The target is a DoxX family protein: MFNYMNNLYIAKEMYNAGKGKLQGNEDLAKLFDEFGYSEEMMKVVGGVETAGAVLLALSIFSKKFNQAGALLVEGVMLGAIYSHLKAGHGYDATKNARNILALNTTSLLTSFKKDK

The starting binder is a nanobody, numbered sequentially along its chain: EVQLVESGGGLVQPGGSLRLSCAASGFTFDDYPMSWVRQAPGKGLEWVATIVDIGDLKMYVDSVKGRFTISRDNAKKSLYLQMNSLRAEDTAVYYCARVDPDFENARDAEYYEHRGQGTLVTVSS

Backbone model:
Amino acid sequence: MFNYMNNLYIAKEMYNAGKGKLQGNEDLAKLFDEFGYSEEMMKVVGGVETAGAVLLALSIFSKKFNQAGALLVEGVMLGAIYSHLKAGHGYDATKNARNILALNTTSLLTSFKKDK
Amino acid sequence: EVQLVESGGGLVQPGGSLRLSCAASGFTFDDYPMSWVRQAPGKGLEWVATIVDIGDLKMYVDSVKGRFTISRDNAKKSLYLQMNSLRAEDTAVYYCARVDPDFENARDAEYYEHRGQGTLVTVSS
């Protein structure tokens, strides 16, 4: 059964990713430049990742926080996969995003079912 | 076996302060959000505060916001509740509680199956 500890894992990953982008990490800025995105867009993505992380961490209080947080993370992970493939980085470059997407999709679907 | 032991309760005048402590053992403390819940005489359990180890995220019931501070020390496997500006309505047995991995609402105090024996806080003139 999917549980809150899986949400917390996703949240920790997204919080760390968002923090790096918001801090202007130079390796990430170079990556976003390869995607064709500005540093400003990188910081927007970092903000979305951080918001998603906080919402998933708050899911212990309401399934609405799970739904909102998981939707944000779903979009960012799909965007990351698309960006890597469009930039020619190859399928293997999407592995981390694909792993998080799989867990997050399960979390999102479970948040609408809410069984005992 | 999960063990949670609260301490620091006592008798205090309105406006006073107390600091509650909780010693945790029998689980990987760092992996779990932690809560304080309380039970006033003749009342049901009430959720008070939760701390999640993501960006110092702390949540409080409205009646204690600005007066209580939840904190944790993962190295000491300890949870704390600093209670300031205490009021008579804060009189209760206070329990340290672990947020279990089952996906339940942390504001529902009956949700917490793993909590200690409690420490009594009495606020009286």

Every structure and outcome here is a computed prediction, not a laboratory measurement.

## Candidate 1

How do N105M, A106L and R107K affect the binder's recognition of the target?

Predicted recognition suffers greatly, and the starting design remains the template, the best so far. In its CDR3, N105 grazes target I60 and F61, A106 packs against both and shares a backbone hydrogen bond with I60, and R107 rests on F61. The variant cannot be placed reliably, and no single swap can be blamed.

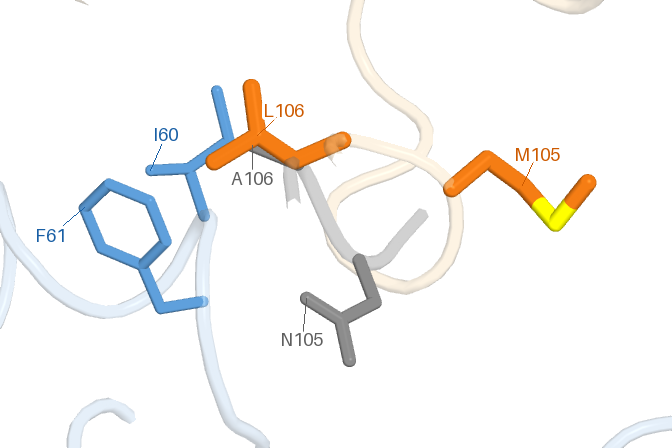
A106L and N105M beside target I60 and F61, with old side chains gray, new ones orange and target residues blue. Here and below, any dashes link polar atoms that lie close in one sampled model; some don't hold up in repeat predictions, and the text doesn't count them.

## Candidate 2

Do M59Y, F103Q and R107E bring about stronger binding than the template's?

No, predicted binding weakens sharply, so the template stays. Binder M59 in CDR2 lies against target L58 and F61, R107 also meets F61, and F103 in CDR3 brushes target Y4. Disturbing two partners of F61 may be costly, but the variant's position is too uncertain to tell.

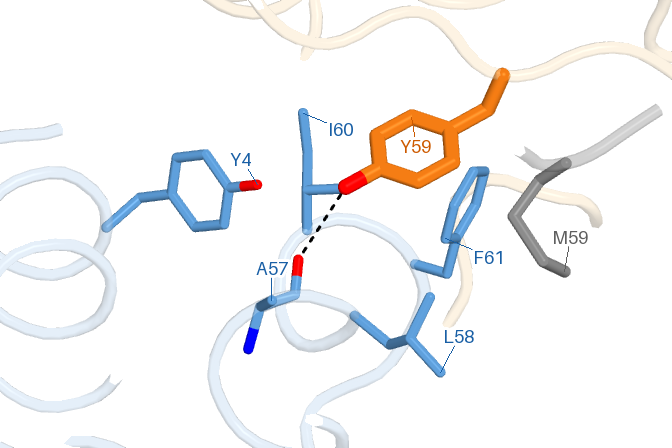
M59Y near target L58, I60 and F61.

## Candidate 3

Does E104W disrupt the binder's association with the target?

Yes, modelled association is disrupted, and the swap is dropped. Binder E104 in CDR3 only skims target I60. With a bulky aromatic replacing the acid, no dependable binding arrangement emerges, and the faint original contact does not explain why.

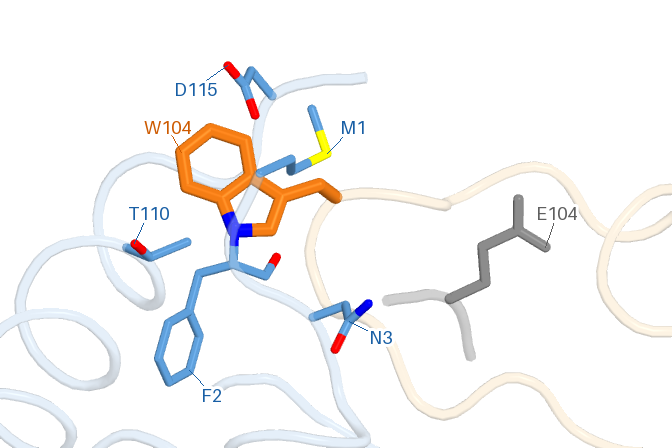
E104W, overlaid on the template's pose, near target M1, F2 and N3.

## Candidate 4

How does the V52I variant stack up against the template on binding?

It is predicted to be far ahead and becomes the template. Binder V52 in CDR2 scarcely reaches target Y4, L8, A57 and I60, whereas isoleucine settles against A57. One extra carbon probably fills a hydrophobic gap while preserving valine's branched shape.

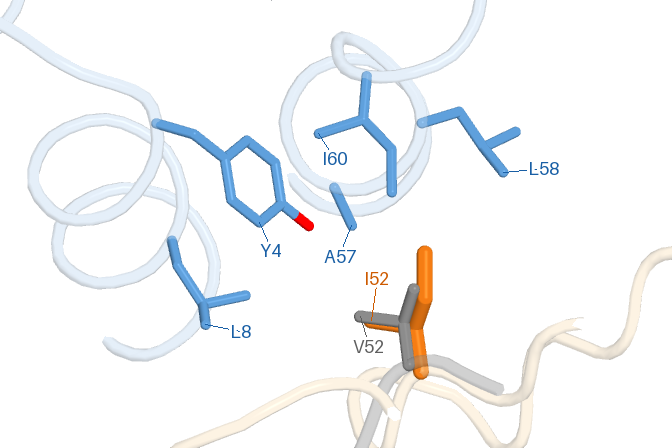
V52I among target Y4, L8, A57 and I60.

## Candidate 5

Suppose D30S, I54V and Y111K were present: would this be a poorer binder?

No, a better one is predicted, and all three carry forward. In CDR1, S30 grazes target K12 just as D30 does. In CDR2, the shorter V54 keeps target A11, K12, Y15 and A57 but gives up L8. CDR3 position 111 has no lasting target contact with either side chain. These contacts do not account for the gain.

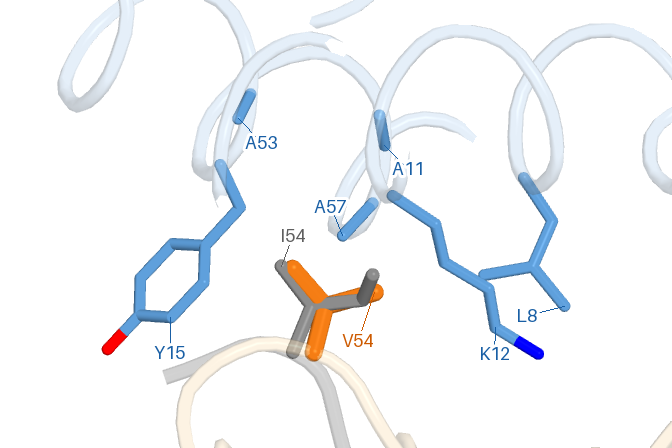
I54V beside target L8, A11, K12, Y15 and A57.

## Candidate 6

What do D53L, L57N and V99I do to recognition of the target?

Computed recognition suffers badly, and the template is unchanged. Binder L57 in CDR2 packs against target V54 and L58, while binder D53 and V99 lightly touch target K12 and I60, respectively. Polar asparagine may suit that hydrophobic patch poorly, but the variant has no trustworthy placement and the swaps are tested together.

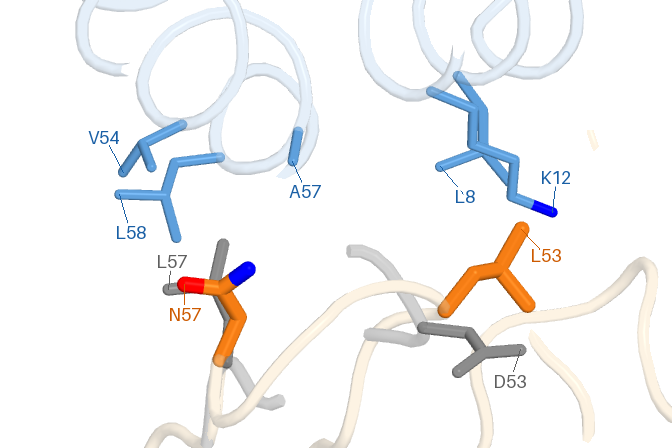
L57N and D53L, overlaid on the template's pose, with target K12, V54 and L58.

## Candidate 7

Does G55Y make binding stronger than the template's?

No, binding is expected to weaken greatly, so glycine stays. Binder G55 in CDR2 just brushes target Y15, and with tyrosine there the complex is no longer modelled with confidence. A large ring may need more room than this part of the loop has.

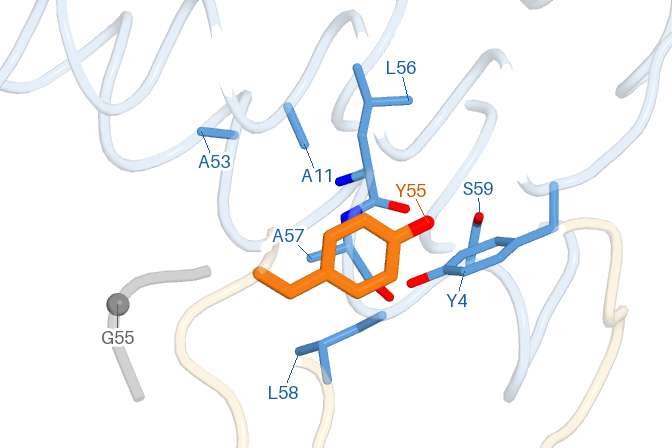
G55Y, overlaid on the template's pose, near target A11, A53 and A57.

## Candidate 8

Do G55P, F103V and A106V disrupt association with the target?

Yes, predicted association is severely disrupted, and none is kept. In the template, G55 skims target Y15, F103 has no stable contact, and A106 sits against target I60 and F61. The variant finds no convincing fit. Proline could constrain CDR2, or valine could crowd the backbone hydrogen bond to I60, but neither effect is isolated.

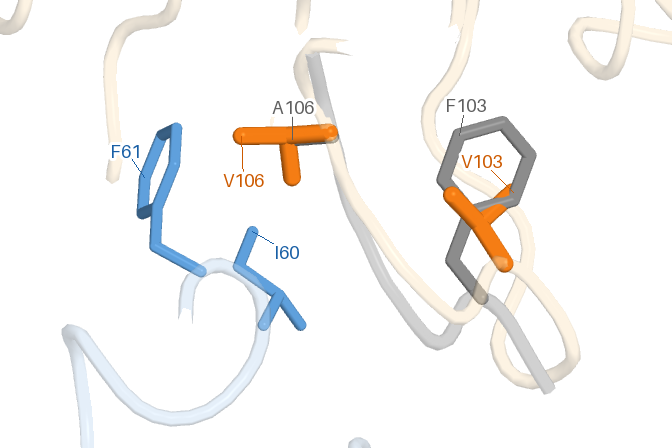
A106V and F103V, overlaid on the template's pose, with target I60 and F61.

## Candidate 9

Where does a variant with Y32R, G55F and R107K stand against the template?

It falls far behind in predicted binding and is set aside. Binder Y32 in CDR1 rests on target M5, which arginine hardly reaches, while K107 retains target F61. F55 turns glycine's faint contact into packing against target A11, Y15, A53 and A57.

Elsewhere, binder V54 gains target L8, and binder V99 and F103 gain target I60, but binder I52 loses target A57 and binder V54 loses target Y15. The new contacts apparently fail to make up for those displaced.

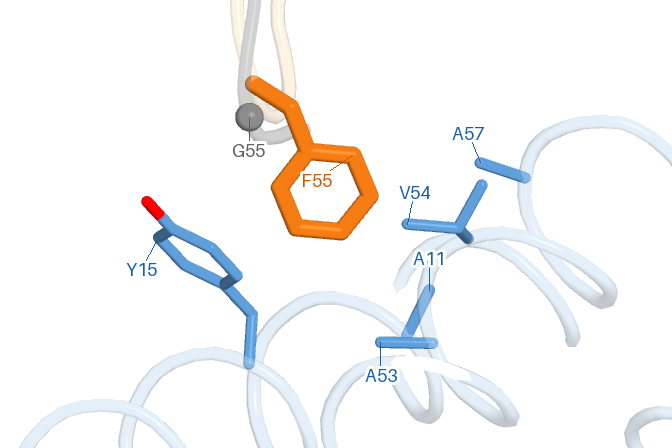
G55F among target A11, Y15, A53 and A57.

## Candidate 10

Suppose G55F were present alone: would the template become a poorer binder?

Yes, a much poorer one in the prediction, so G55 remains. The ring meets target Y15, A53, V54 and A57, and binder R107 gains a hydrogen bond to the backbone of target F61. However, the binder's V54 again loses target Y15. Bulk at position 55 seems to displace a useful neighbour, so added contacts need not mean a better fit.

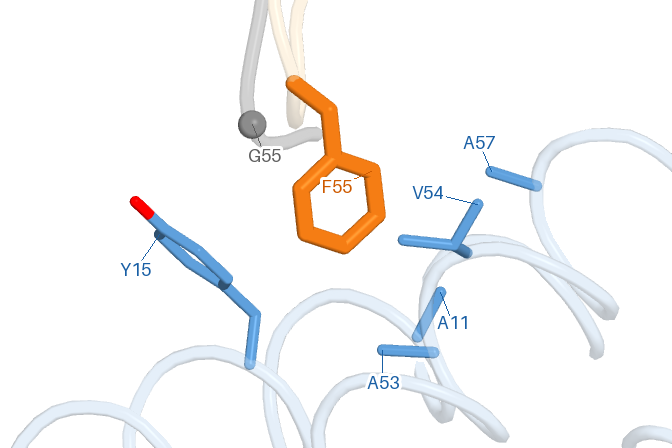
G55F beside target Y15, A53, V54 and A57.

## Candidate 11

What effect does V99I alone have on recognition?

Predicted recognition improves, and I99 joins the template. Valine at this CDR3 position only grazes target I60, while the longer isoleucine packs against it, probably tightening the hydrophobic fit. The same swap appears in candidate 6, which suggests that the trouble there involves D53L, L57N or both.

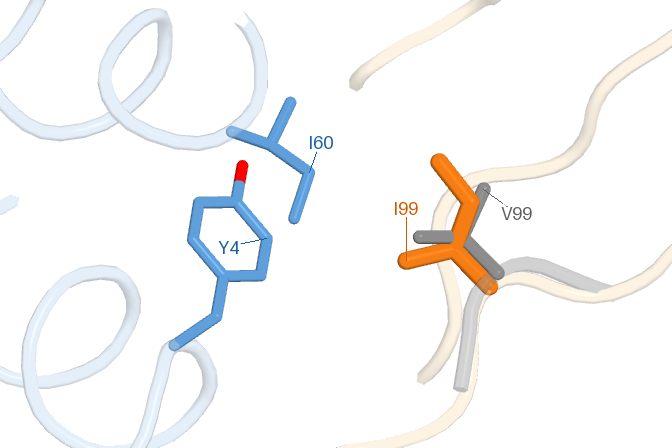
V99I with target Y4 and I60.

## Candidate 12

Does stronger binding result from V54I, M59Y and R107G?

No, modelled binding is far weaker, and the template holds. Binder V54 contacts target A11, K12, Y15 and A57, while binder M59 and R107 both press on target F61. The variant's contacts cannot be assigned reliably. As in candidate 2, two partners of F61 change together, a plausible but unproven cause.

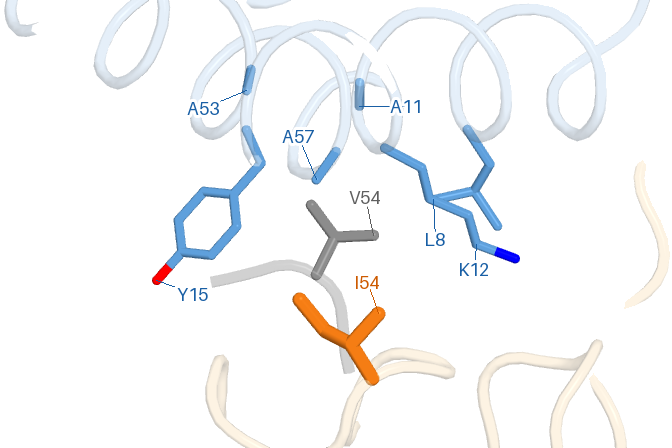
V54I, overlaid on the template's pose, near target A11, K12, Y15 and A57.

## Candidate 13

Does K111Y interfere with association?

Yes, computed association is weaker, so lysine stays. Neither residue at this CDR3 position touches the target steadily, leaving the result unexplained by contacts. Because this swap reverses one from candidate 5, it suggests that K111 contributes to that earlier gain.

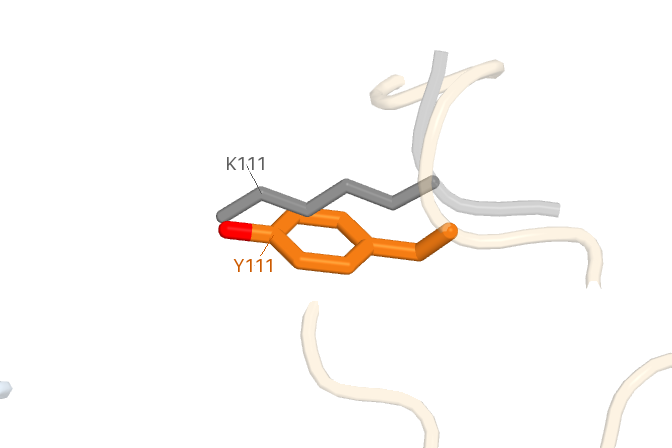
K111Y, with no target residue close enough to draw.

## Candidate 14

How does M59F compare with the template on binding?

It trails far behind in the prediction and is discarded. Like methionine, phenylalanine lies against target L58 and F61, but binder T50 loses F61 and binder L57 loses L58. Flexible methionine probably shares this surface with its neighbours more easily than a rigid ring does, which also fits both candidates containing M59Y.

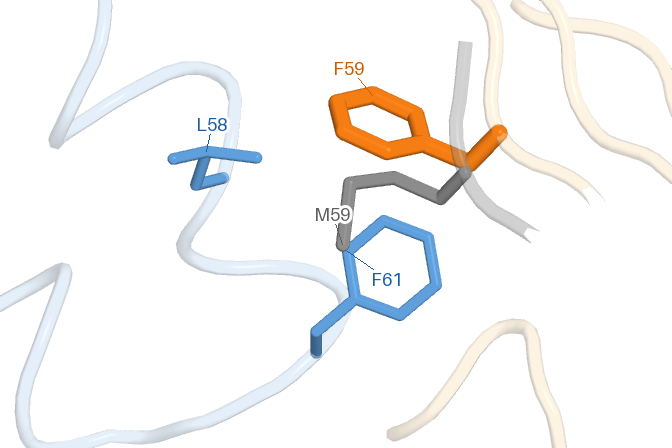
M59F against target L58 and F61.

## Candidate 15

If N105F were present, would the nanobody bind more poorly?

Yes, it is expected to bind much more poorly, and N105 is retained. Asparagine lightly touches target I60 and F61. Phenylalanine packs against F61, but binder Y32 parts from target M5. The ring may shift how the binder sits, gaining locally at a cost to CDR1.

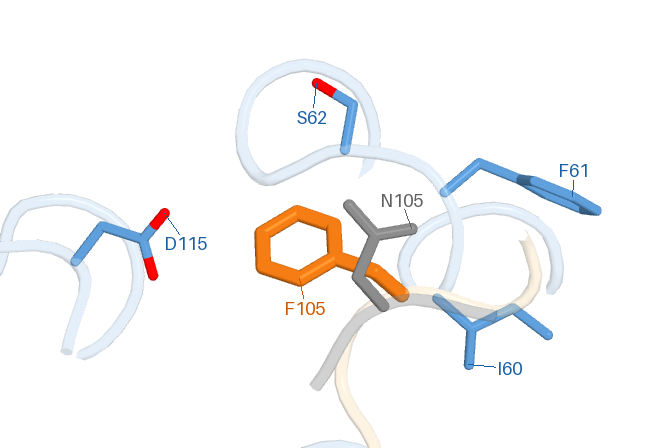
N105F near target I60, F61 and S62.

## Candidate 16

How do V54I, G55A and F103L change recognition of the target?

Predicted recognition improves, and all three enter the template. Binder I54 keeps valine's partners, target A11, K12, Y15 and A57. A55 rests on target Y15, which glycine only brushes. L103 skims target I60, whereas F103 also skims Y4. Binder I99 gains packing against target Y4, while binder P101 loses its backbone hydrogen bond to that residue. Alanine's methyl may fit where rings are too large, though no swap can take sole credit.

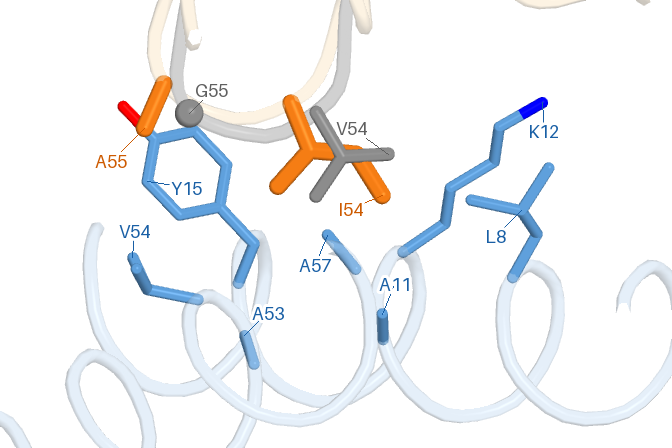
V54I and G55A beside target A11, K12, Y15 and A57.

## What the predictions favor

Candidate 16 is the best overall, with predicted binding far ahead of the start and a confidently modelled interface: EVQLVESGGGLVQPGGSLRLSCAASGFTFSDYPMSWVRQAPGKGLEWVATIIDIADLKMYVDSVKGRFTISRDNAKKSLYLQMNSLRAEDTAVYYCARIDPDLENARDAEKYEHRGQGTLVTVSS

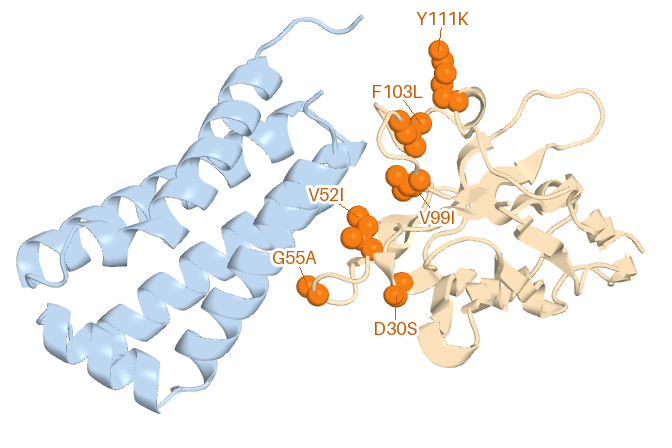
The final complex, with the target pale blue, the binder pale orange and side chains that differ from the start as orange spheres.

The predictions favor closely fitted hydrophobic side chains on this largely helical site. In CDR2, binder I52 reaches target A57, binder I54 spans target A11, K12, Y15 and A57, and small A55 meets target Y15. Binder L57 covers target V54 and L58, while flexible M59 bridges target L58 and F61.

Target F61 is also surrounded by binder W47, T50, A106 and R107. Compact A106 hydrogen-bonds to the backbone of target I60, and long R107 to that of F61. Near the target's N-terminus, binder I99 meets Y4, binder Y32 and P101 meet M5, and binder P33 meets L8. Lysine is preferred to tyrosine at binder position 111, despite lacking a steady contact.

Modest enlargement, from valine to isoleucine at binder positions 52 and 99, is favored. The predictions argue against aromatic rings at binder positions 55, 59, 104 and 105. On the weaker evidence of combined swaps, they also discourage enlarging A106, making L57 polar, or replacing Y32 or R107.